The starting design is a 116-residue nanobody modelled against a type II toxin-antitoxin system HicA family toxin from Campylobacterota.

Target sequence: MSKKEKLLQAMKNNPKDVRFEDLKKLLISHGYQVNNTGGSHWVFRKDGCSDEVIPYKKPVKAYYVIRALKSLGVYDEE

Starting binder sequence: QVQLQESGGGLVQPGGSLRLSCAASGDISKIEMMGWYRQSPGKQRELVATIDDDGDASHVYSVKGRFTISRENAKNAWYLQMNSLKPEDTGVYYCHAQLIFSPSSWGQGTQVTVSS

Modelled complex:
Amino acid sequence: MSKKEKLLQAMKNNPKDVRFEDLKKLLISHGYQVNNTGGSHWVFRKDGCSDEVIPYKKPVKAYYVIRALKSLGVYDEE
Amino acid sequence: QVQLQESGGGLVQPGGSLRLSCAASGDISKIEMMGWYRQSPGKQRELVATIDDDGDASHVYSVKGRFTISRENAKNAWYLQMNSLKPEDTGVYYCHAQLIFSPSSWGQGTQVTVSS
């Protein structure tokens, strides 16, 4: 299992214990571009997808993680 | 699920001020992040400012010190105070709600024109 796949699986297993830096890497690895906004809220943008705006927090709140995973098509809410 | 209605746009001279308002209705408890975007003719819609559900605000470099996003929980309303306006700030301003487990919602936009 690749580092990317291991990271993804860890986030799916425990979305409330996710570091911002790890979520950022995952989104970038799936083709999102990140913009430095000048503040603590980071914008992730990919053509054909809605923006993901994620506050820098330690840890990232679980619902931001879950929303990001859904945008990647790798999360089931069930 | 969430409906957004902007107001407060208009024509103003350079150096002037405007306050935009965004009223939200519907499933408001699902809002994780509110934001203001703007779009100038021929350009992509760009982020201006955001405020999260903890009340922490973030402003992009080009408006920092001039624009302030805020919220009024009692009225389910969000605001963008725009001071020291420049012609470059001209565009359609959109209120945006990023929702928990749902697609984002957009308002219809309000025109801001900064011109002599």

Residues are numbered sequentially along each chain, without an antibody scheme. All structures and effects described here are computed, and none has been confirmed by experiment.

The binder uses all three CDR loops. In CDR1, Glu32 and Met33 lie against a patch that includes target Val53, Pro55, Tyr63 and Tyr64. CDR2 surrounds target His41 and presents four aspartates to target Lys57 and Lys61. CDR3 runs along the target helix bearing Tyr63, Arg67 and Lys70, while framework residues reach the target's strands and its loop from Thr37 to Ser40.

## Mutant 1

The E32N/S58D/S102Q variant shows better predicted binding than the start. Binder Ser58 hydrogen-bonds to the backbone of target Ser40 and His41; Asp58 keeps those bonds and adds others to target Thr37 and the Gly39 backbone. A carboxylate suits a loop offering hydroxyl and amide donors. Binder Asn32 gives up a salt bridge to target Arg67, and binder Gln102 preserves a backbone bond to it. Although their contributions cannot be separated here, all three changes carry forward as the running best.

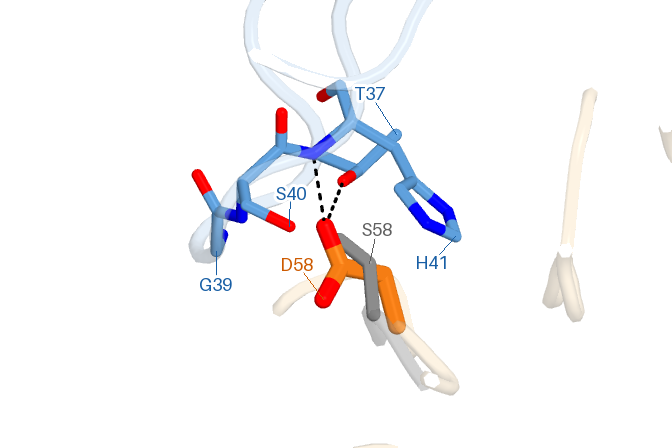
S58D beside target Thr37, Gly39, Ser40 and His41, with the old side chain gray, the new one orange and target residues blue. Here and below, any dashes link polar atoms that lie close in one sampled model; the text counts only contacts that most of the models share.

## Mutant 2

The predicted effect of D58I/Q102I/S104R on affinity is strongly detrimental. The binder can no longer be placed reliably, so its new contacts are unknown. Isoleucine cannot reproduce the side-chain hydrogen bonds of binder Asp58, and binder Arg104 might repel target Arg67.

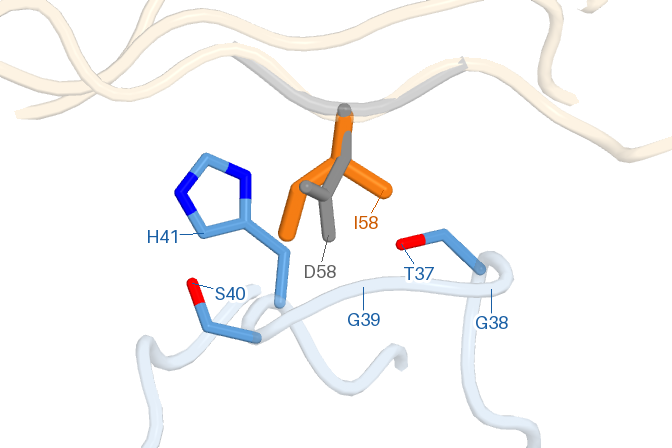
D58I laid onto the earlier design's pose, beside target Thr37 through His41.

## Mutant 3

Per the model, binding after D52M/D58N/L99R moves sharply downward from the running best. Binder Met52 and Asn58 still touch target His41, but the hydrogen bonds of both aspartates vanish. Binder Arg99 finds no stable partner, and salt bridges from binder Asp53 and Asp54 also lapse. Removing two acids while adding a base probably suits this lysine-bearing surface poorly.

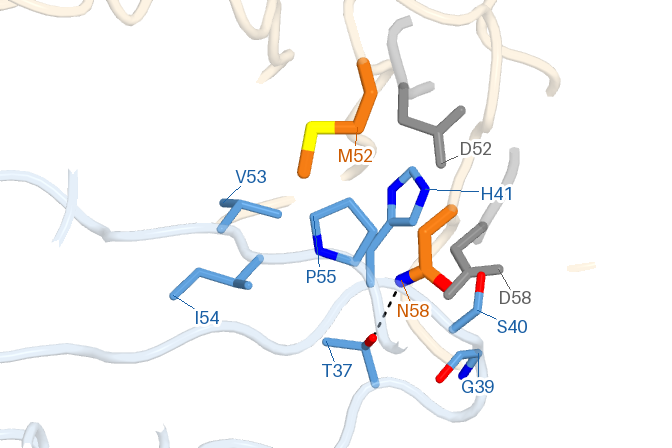
D58N and D52M with nearby target residues, including Thr37, His41 and Pro55.

## Mutant 4

Binding after I51P is predicted to be much weaker. Binder Ile51 only grazes target His41, yet the mutant has no dependable bound arrangement. Proline removes a backbone hydrogen-bond donor and restricts the chain, so it may distort the strand that positions binder Thr50 and Asp52.

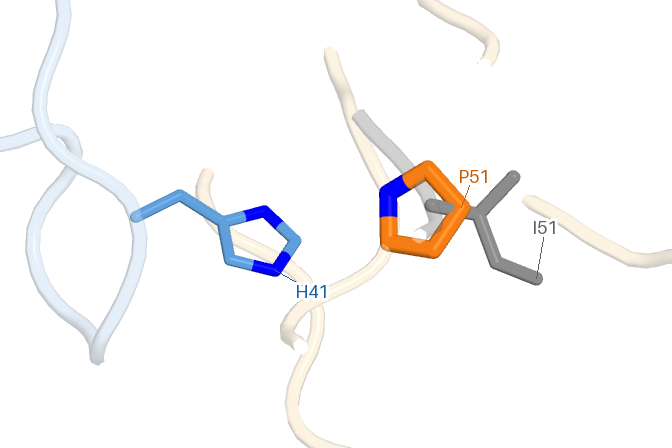
I51P laid onto the earlier design's pose, near target His41.

## Mutant 5

Compared with the running best, D52Y/D58S produces far looser modelled binding, and the geometry of the complex becomes uncertain. Both binder aspartates normally hydrogen-bond at target His41. Tyrosine may crowd that site while serine holds less of the adjoining loop, but neither change is tested alone here.

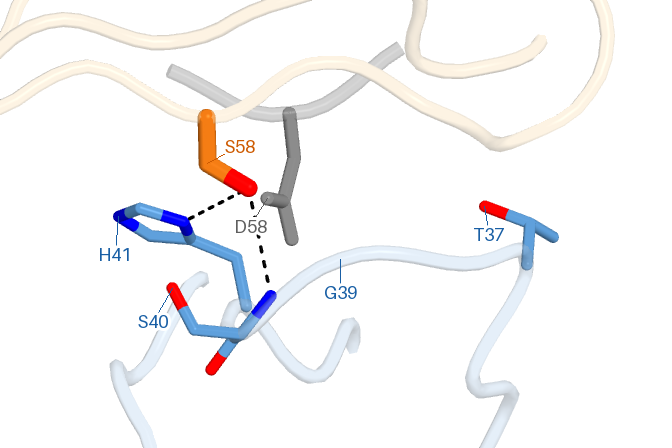
D58S with target Thr37, Gly39, Ser40 and His41.

## Mutant 6

The N32M variant shows essentially unchanged predicted binding and is not kept. Binder Met32 retains the packing against target Tyr63 and Tyr64 and the backbone bond to Tyr64. It also reaches target Arg67, with no evident benefit.

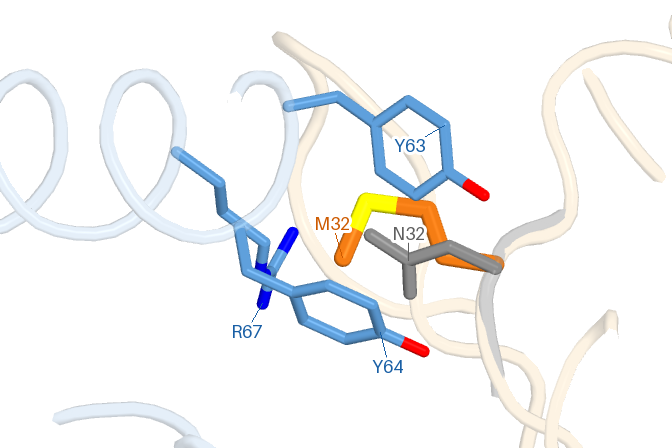
N32M with target Tyr63, Tyr64 and Arg67.

## Mutant 7

Little effect on affinity is expected from N32A/M33I, and the running best stands. Binder Ala32 still rests on target Tyr63 and Tyr64, though without the backbone bond. Binder Ile33 leaves target His41 but stays against Val53, Pro55 and Tyr64, suggesting that either nonpolar side chain can cover this patch.

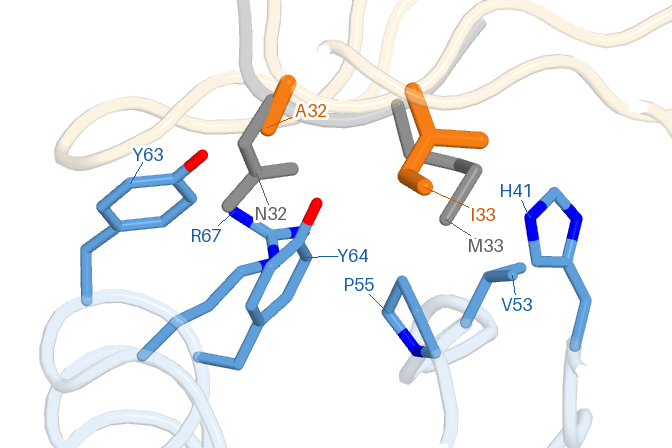
M33I and N32A with target His41, Val53, Pro55, Tyr63, Tyr64 and Arg67.

## Mutant 8

Modelled binding after I100L moves downward relative to the running best. Both isomers lie against target Tyr63, so the contacts do not explain the loss.

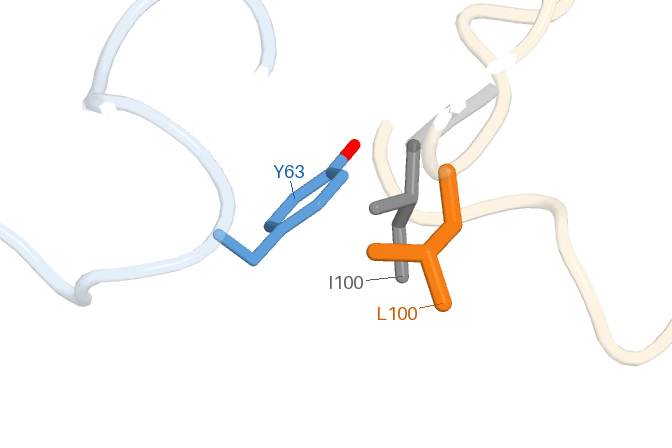
I100L beside target Tyr63.

## Mutant 9

Computed binding after D53G/S104Y is much weaker. Binder Tyr104 gains contacts with target Ser50, Asp51 and Glu52. However, removing binder Asp53 costs a salt bridge to target Lys61 and a hydrogen bond to target Tyr63, and binder Asp52 lets go of target His41. The added CDR3 contacts apparently do not offset the losses in CDR2, though the tyrosine could itself be disruptive.

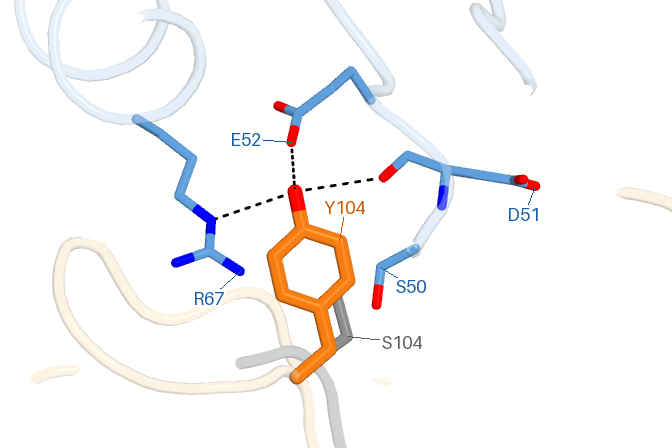
S104Y with target Ser50, Asp51, Glu52 and Arg67.

## Mutant 10

D54G produces looser predicted binding than the running best. Binder Asp54 pairs with both target Lys57 and Lys61, whereas glycine holds neither. Its neighbors suffer too: binder Asp52 loses target His41, and binder Asp53 loses its bridge to target Lys61. Asp54 thus seems both to supply charge and to steady the loop.

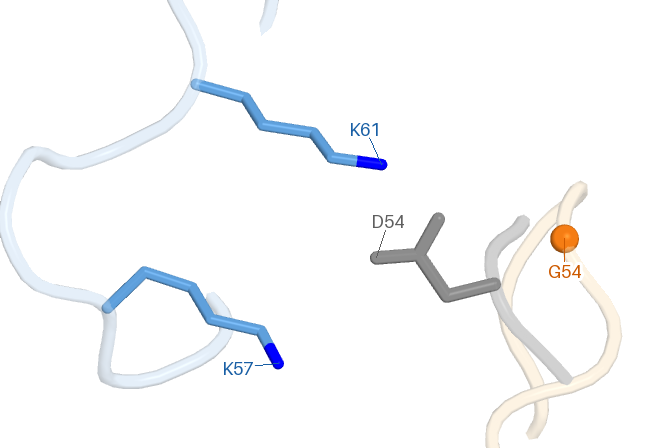
D54G with target Lys57 and Lys61.

## Mutant 11

The A57I/L99Y variant shows far poorer predicted binding. Binder Ile57 makes no lasting contact, and binder Tyr99 merely keeps the backbone bond to target Arg67. Hydrogen bonds from binder Asp58 to target Thr37 and from binder Gln102 to target Arg67 disappear. The larger side chains may shift their loops, but the contacts hardly account for so large a drop.

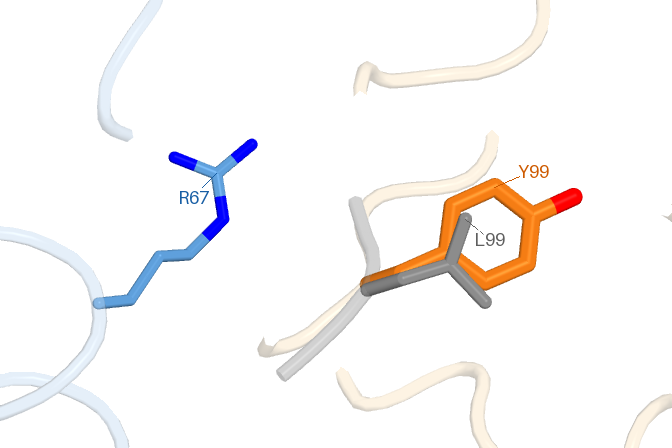
L99Y beside target Arg67.

## Mutant 12

The expected effect of T50L on affinity is detrimental. Binder Thr50 hydrogen-bonds to target His41; leucine offers only packing against that histidine and target Val53. Binder Tyr37 also loses its bond to target Asp51. Although binder Asp58 gains a bond to the histidine, a small polar residue appears to fit position 50 better.

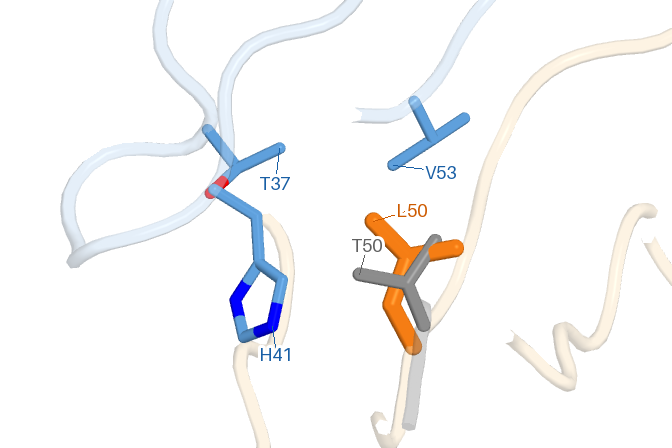
T50L with target Thr37, His41 and Val53.

## Mutant 13

Per the model, binding after M33I/I100K moves upward, and both changes enter the running best. Binder Ile33 again covers target Val53, Pro55 and Tyr64. Binder Lys100 stays against target Tyr63, now joined by binder Phe101. Lysine can lay its long chain and positive charge along an aromatic ring, which may help. The neutral result with M33I in mutant 7 points toward Lys100, but does not isolate it.

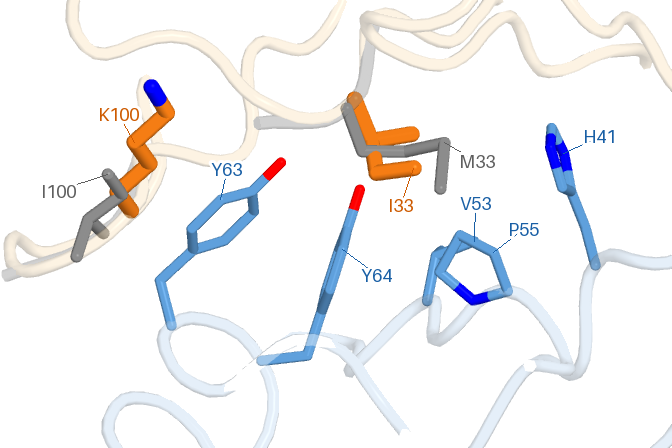
M33I and I100K with target His41, Val53, Pro55, Tyr63 and Tyr64.

## Mutant 14

Binding after D58S is predicted to be weaker. Binder Ser58 keeps the bonds to the backbone of target Ser40 and His41, but loses target Thr37 and Gly39. This reversion isolates one change from mutant 1 and supports the inference that aspartate helps by engaging the target loop more fully.

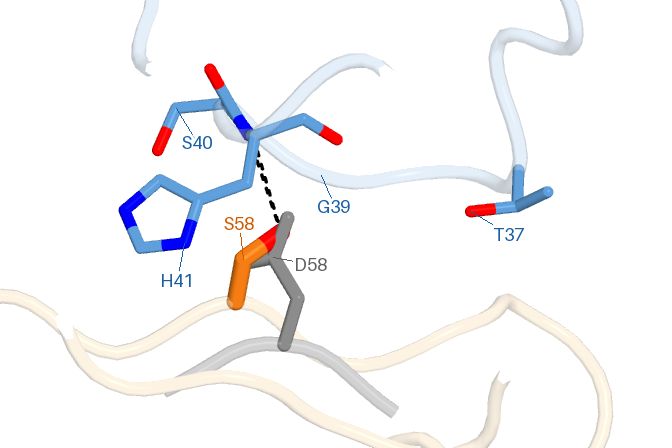
D58S beside target Thr37, Gly39, Ser40 and His41.

## Mutant 15

Against the running best, D54T/D58N/P103V produces much looser computed binding. Binder Thr54 forfeits the salt bridges to target Lys57 and Lys61. Binder Asn58 remains hydrogen-bonded to the target loop, and binder Val103, like proline, only brushes target Arg67. Lost negative charge is a plausible cause, consistent with mutant 10.

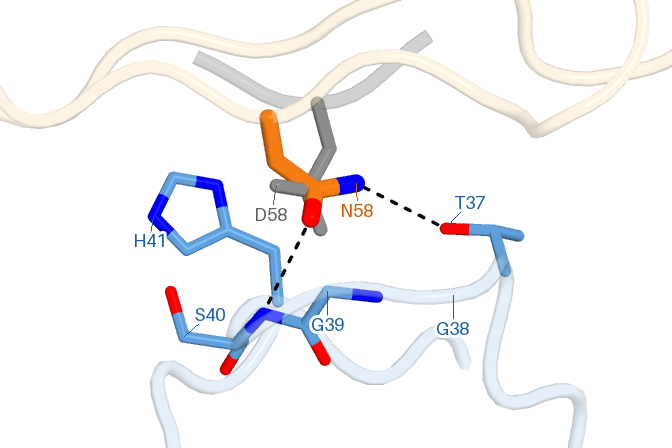
D58N with target Thr37 through His41.

## Mutant 16

The P103G variant shows better predicted binding and becomes the running best. Where binder Pro103 scarcely reaches target Arg67, Gly103 makes a backbone hydrogen bond to it. Binder Gln102 and Ser104 give up their bonds to that arginine, and Gln102 settles against target Lys70. Glycine's flexibility probably lets CDR3 follow the helix more comfortably.

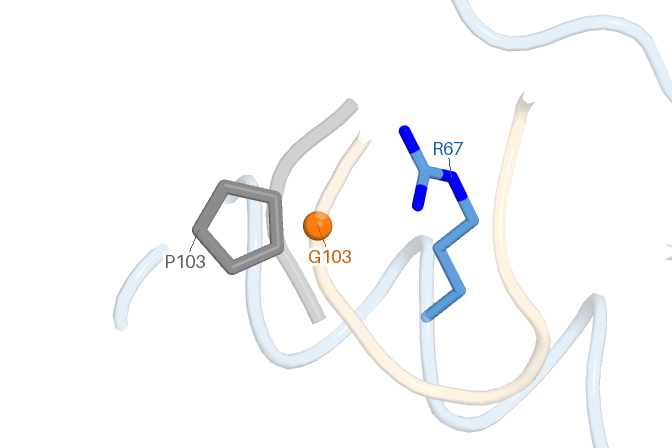
P103G beside target Arg67.

## Mutant 17

No appreciable effect on affinity is expected from I51E, which is not kept. Binder Glu51, like isoleucine, only skims target His41. Binder Asp58 gains bonds to target Thr37 and Gly39 without a net benefit. Tolerance of glutamate suggests that the trouble with proline at binder position 51 lies in the backbone.

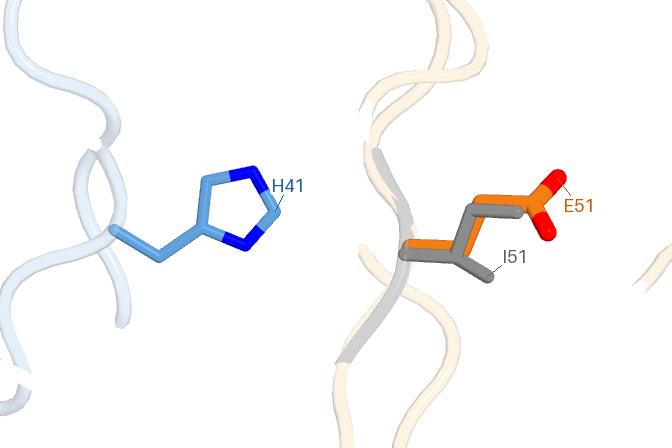
I51E near target His41.

## Mutant 18

Modelled binding after D58Y/H59F/G103D moves downward from the running best. Binder Tyr58 lies against target Asn36, Gly39 and His41 but lacks aspartate's hydrogen bonds. Binder Phe59 loses the backbone bond that histidine makes to target Thr37, while binder Asp103 keeps the one to target Arg67. A poorer polar fit to the target loop is the likely cost.

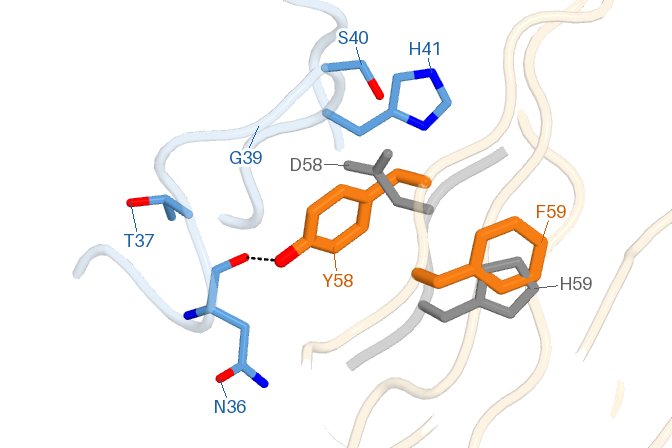
D58Y and H59F with target Asn36, Thr37, Gly39, Ser40 and His41.

## Mutant 19

Predicted binding after D56N/Q102E is about the same, so neither change is kept. Binder Asn56 retains a backbone bond to target His41 but loses the salt bridge to target Lys57. Binder Glu102 gains a bridge to target Lys70 while approaching the like charge of target Glu77. These effects may cancel.

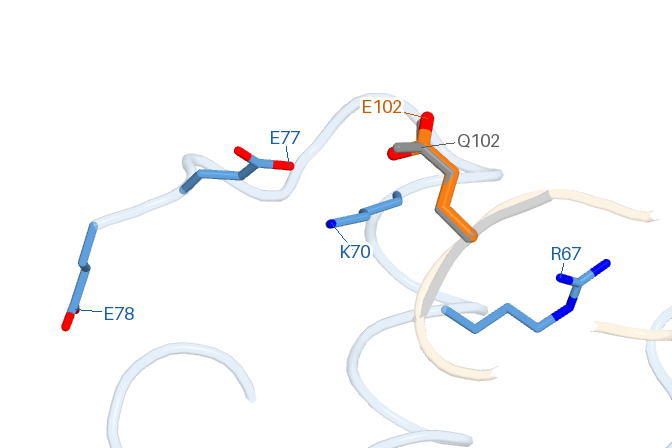
Q102E with target Arg67, Lys70, Glu77 and Glu78.

## The resulting design

The overall best is mutant 16, which carries E32N/M33I/S58D/I100K/S102Q/P103G. It is predicted to bind far better than the start, with a confidently modelled interface.

Final binder sequence: QVQLQESGGGLVQPGGSLRLSCAASGDISKINIMGWYRQSPGKQRELVATIDDDGDADHVYSVKGRFTISRENAKNAWYLQMNSLKPEDTGVYYCHAQLKFQGSSWGQGTQVTVSS

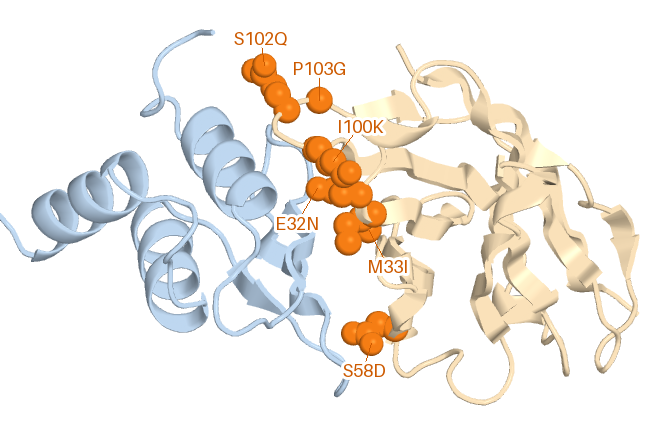
The whole final complex, with the target pale blue, the binder pale orange and side chains that differ from the start as orange spheres.

The predictions favor an acidic, hydrogen-bonding CDR2. Binder Thr50 and Asp52 hold target His41, binder Asp53 and Asp54 face target Lys61, with Asp54 also reaching target Lys57, and binder Asp58 engages the backbone of target Ser40 and His41. Single changes support the choices at binder positions 50, 54 and 58; the evidence for 52 and 53 comes from combinations.

Elsewhere they favor a nonpolar residue at binder position 33 against target Val53, Pro55 and Tyr64, binder Lys100 (in company with Ile33) against target Tyr63, and a flexible binder Gly103 beside target Arg67. Binder position 32 accepts varied side chains. They disfavor proline at binder position 51, bulky replacements for the small polar residues around target His41, and removal of the acids facing target Lys61. In these models, extra packing does not make up for losing that polar network.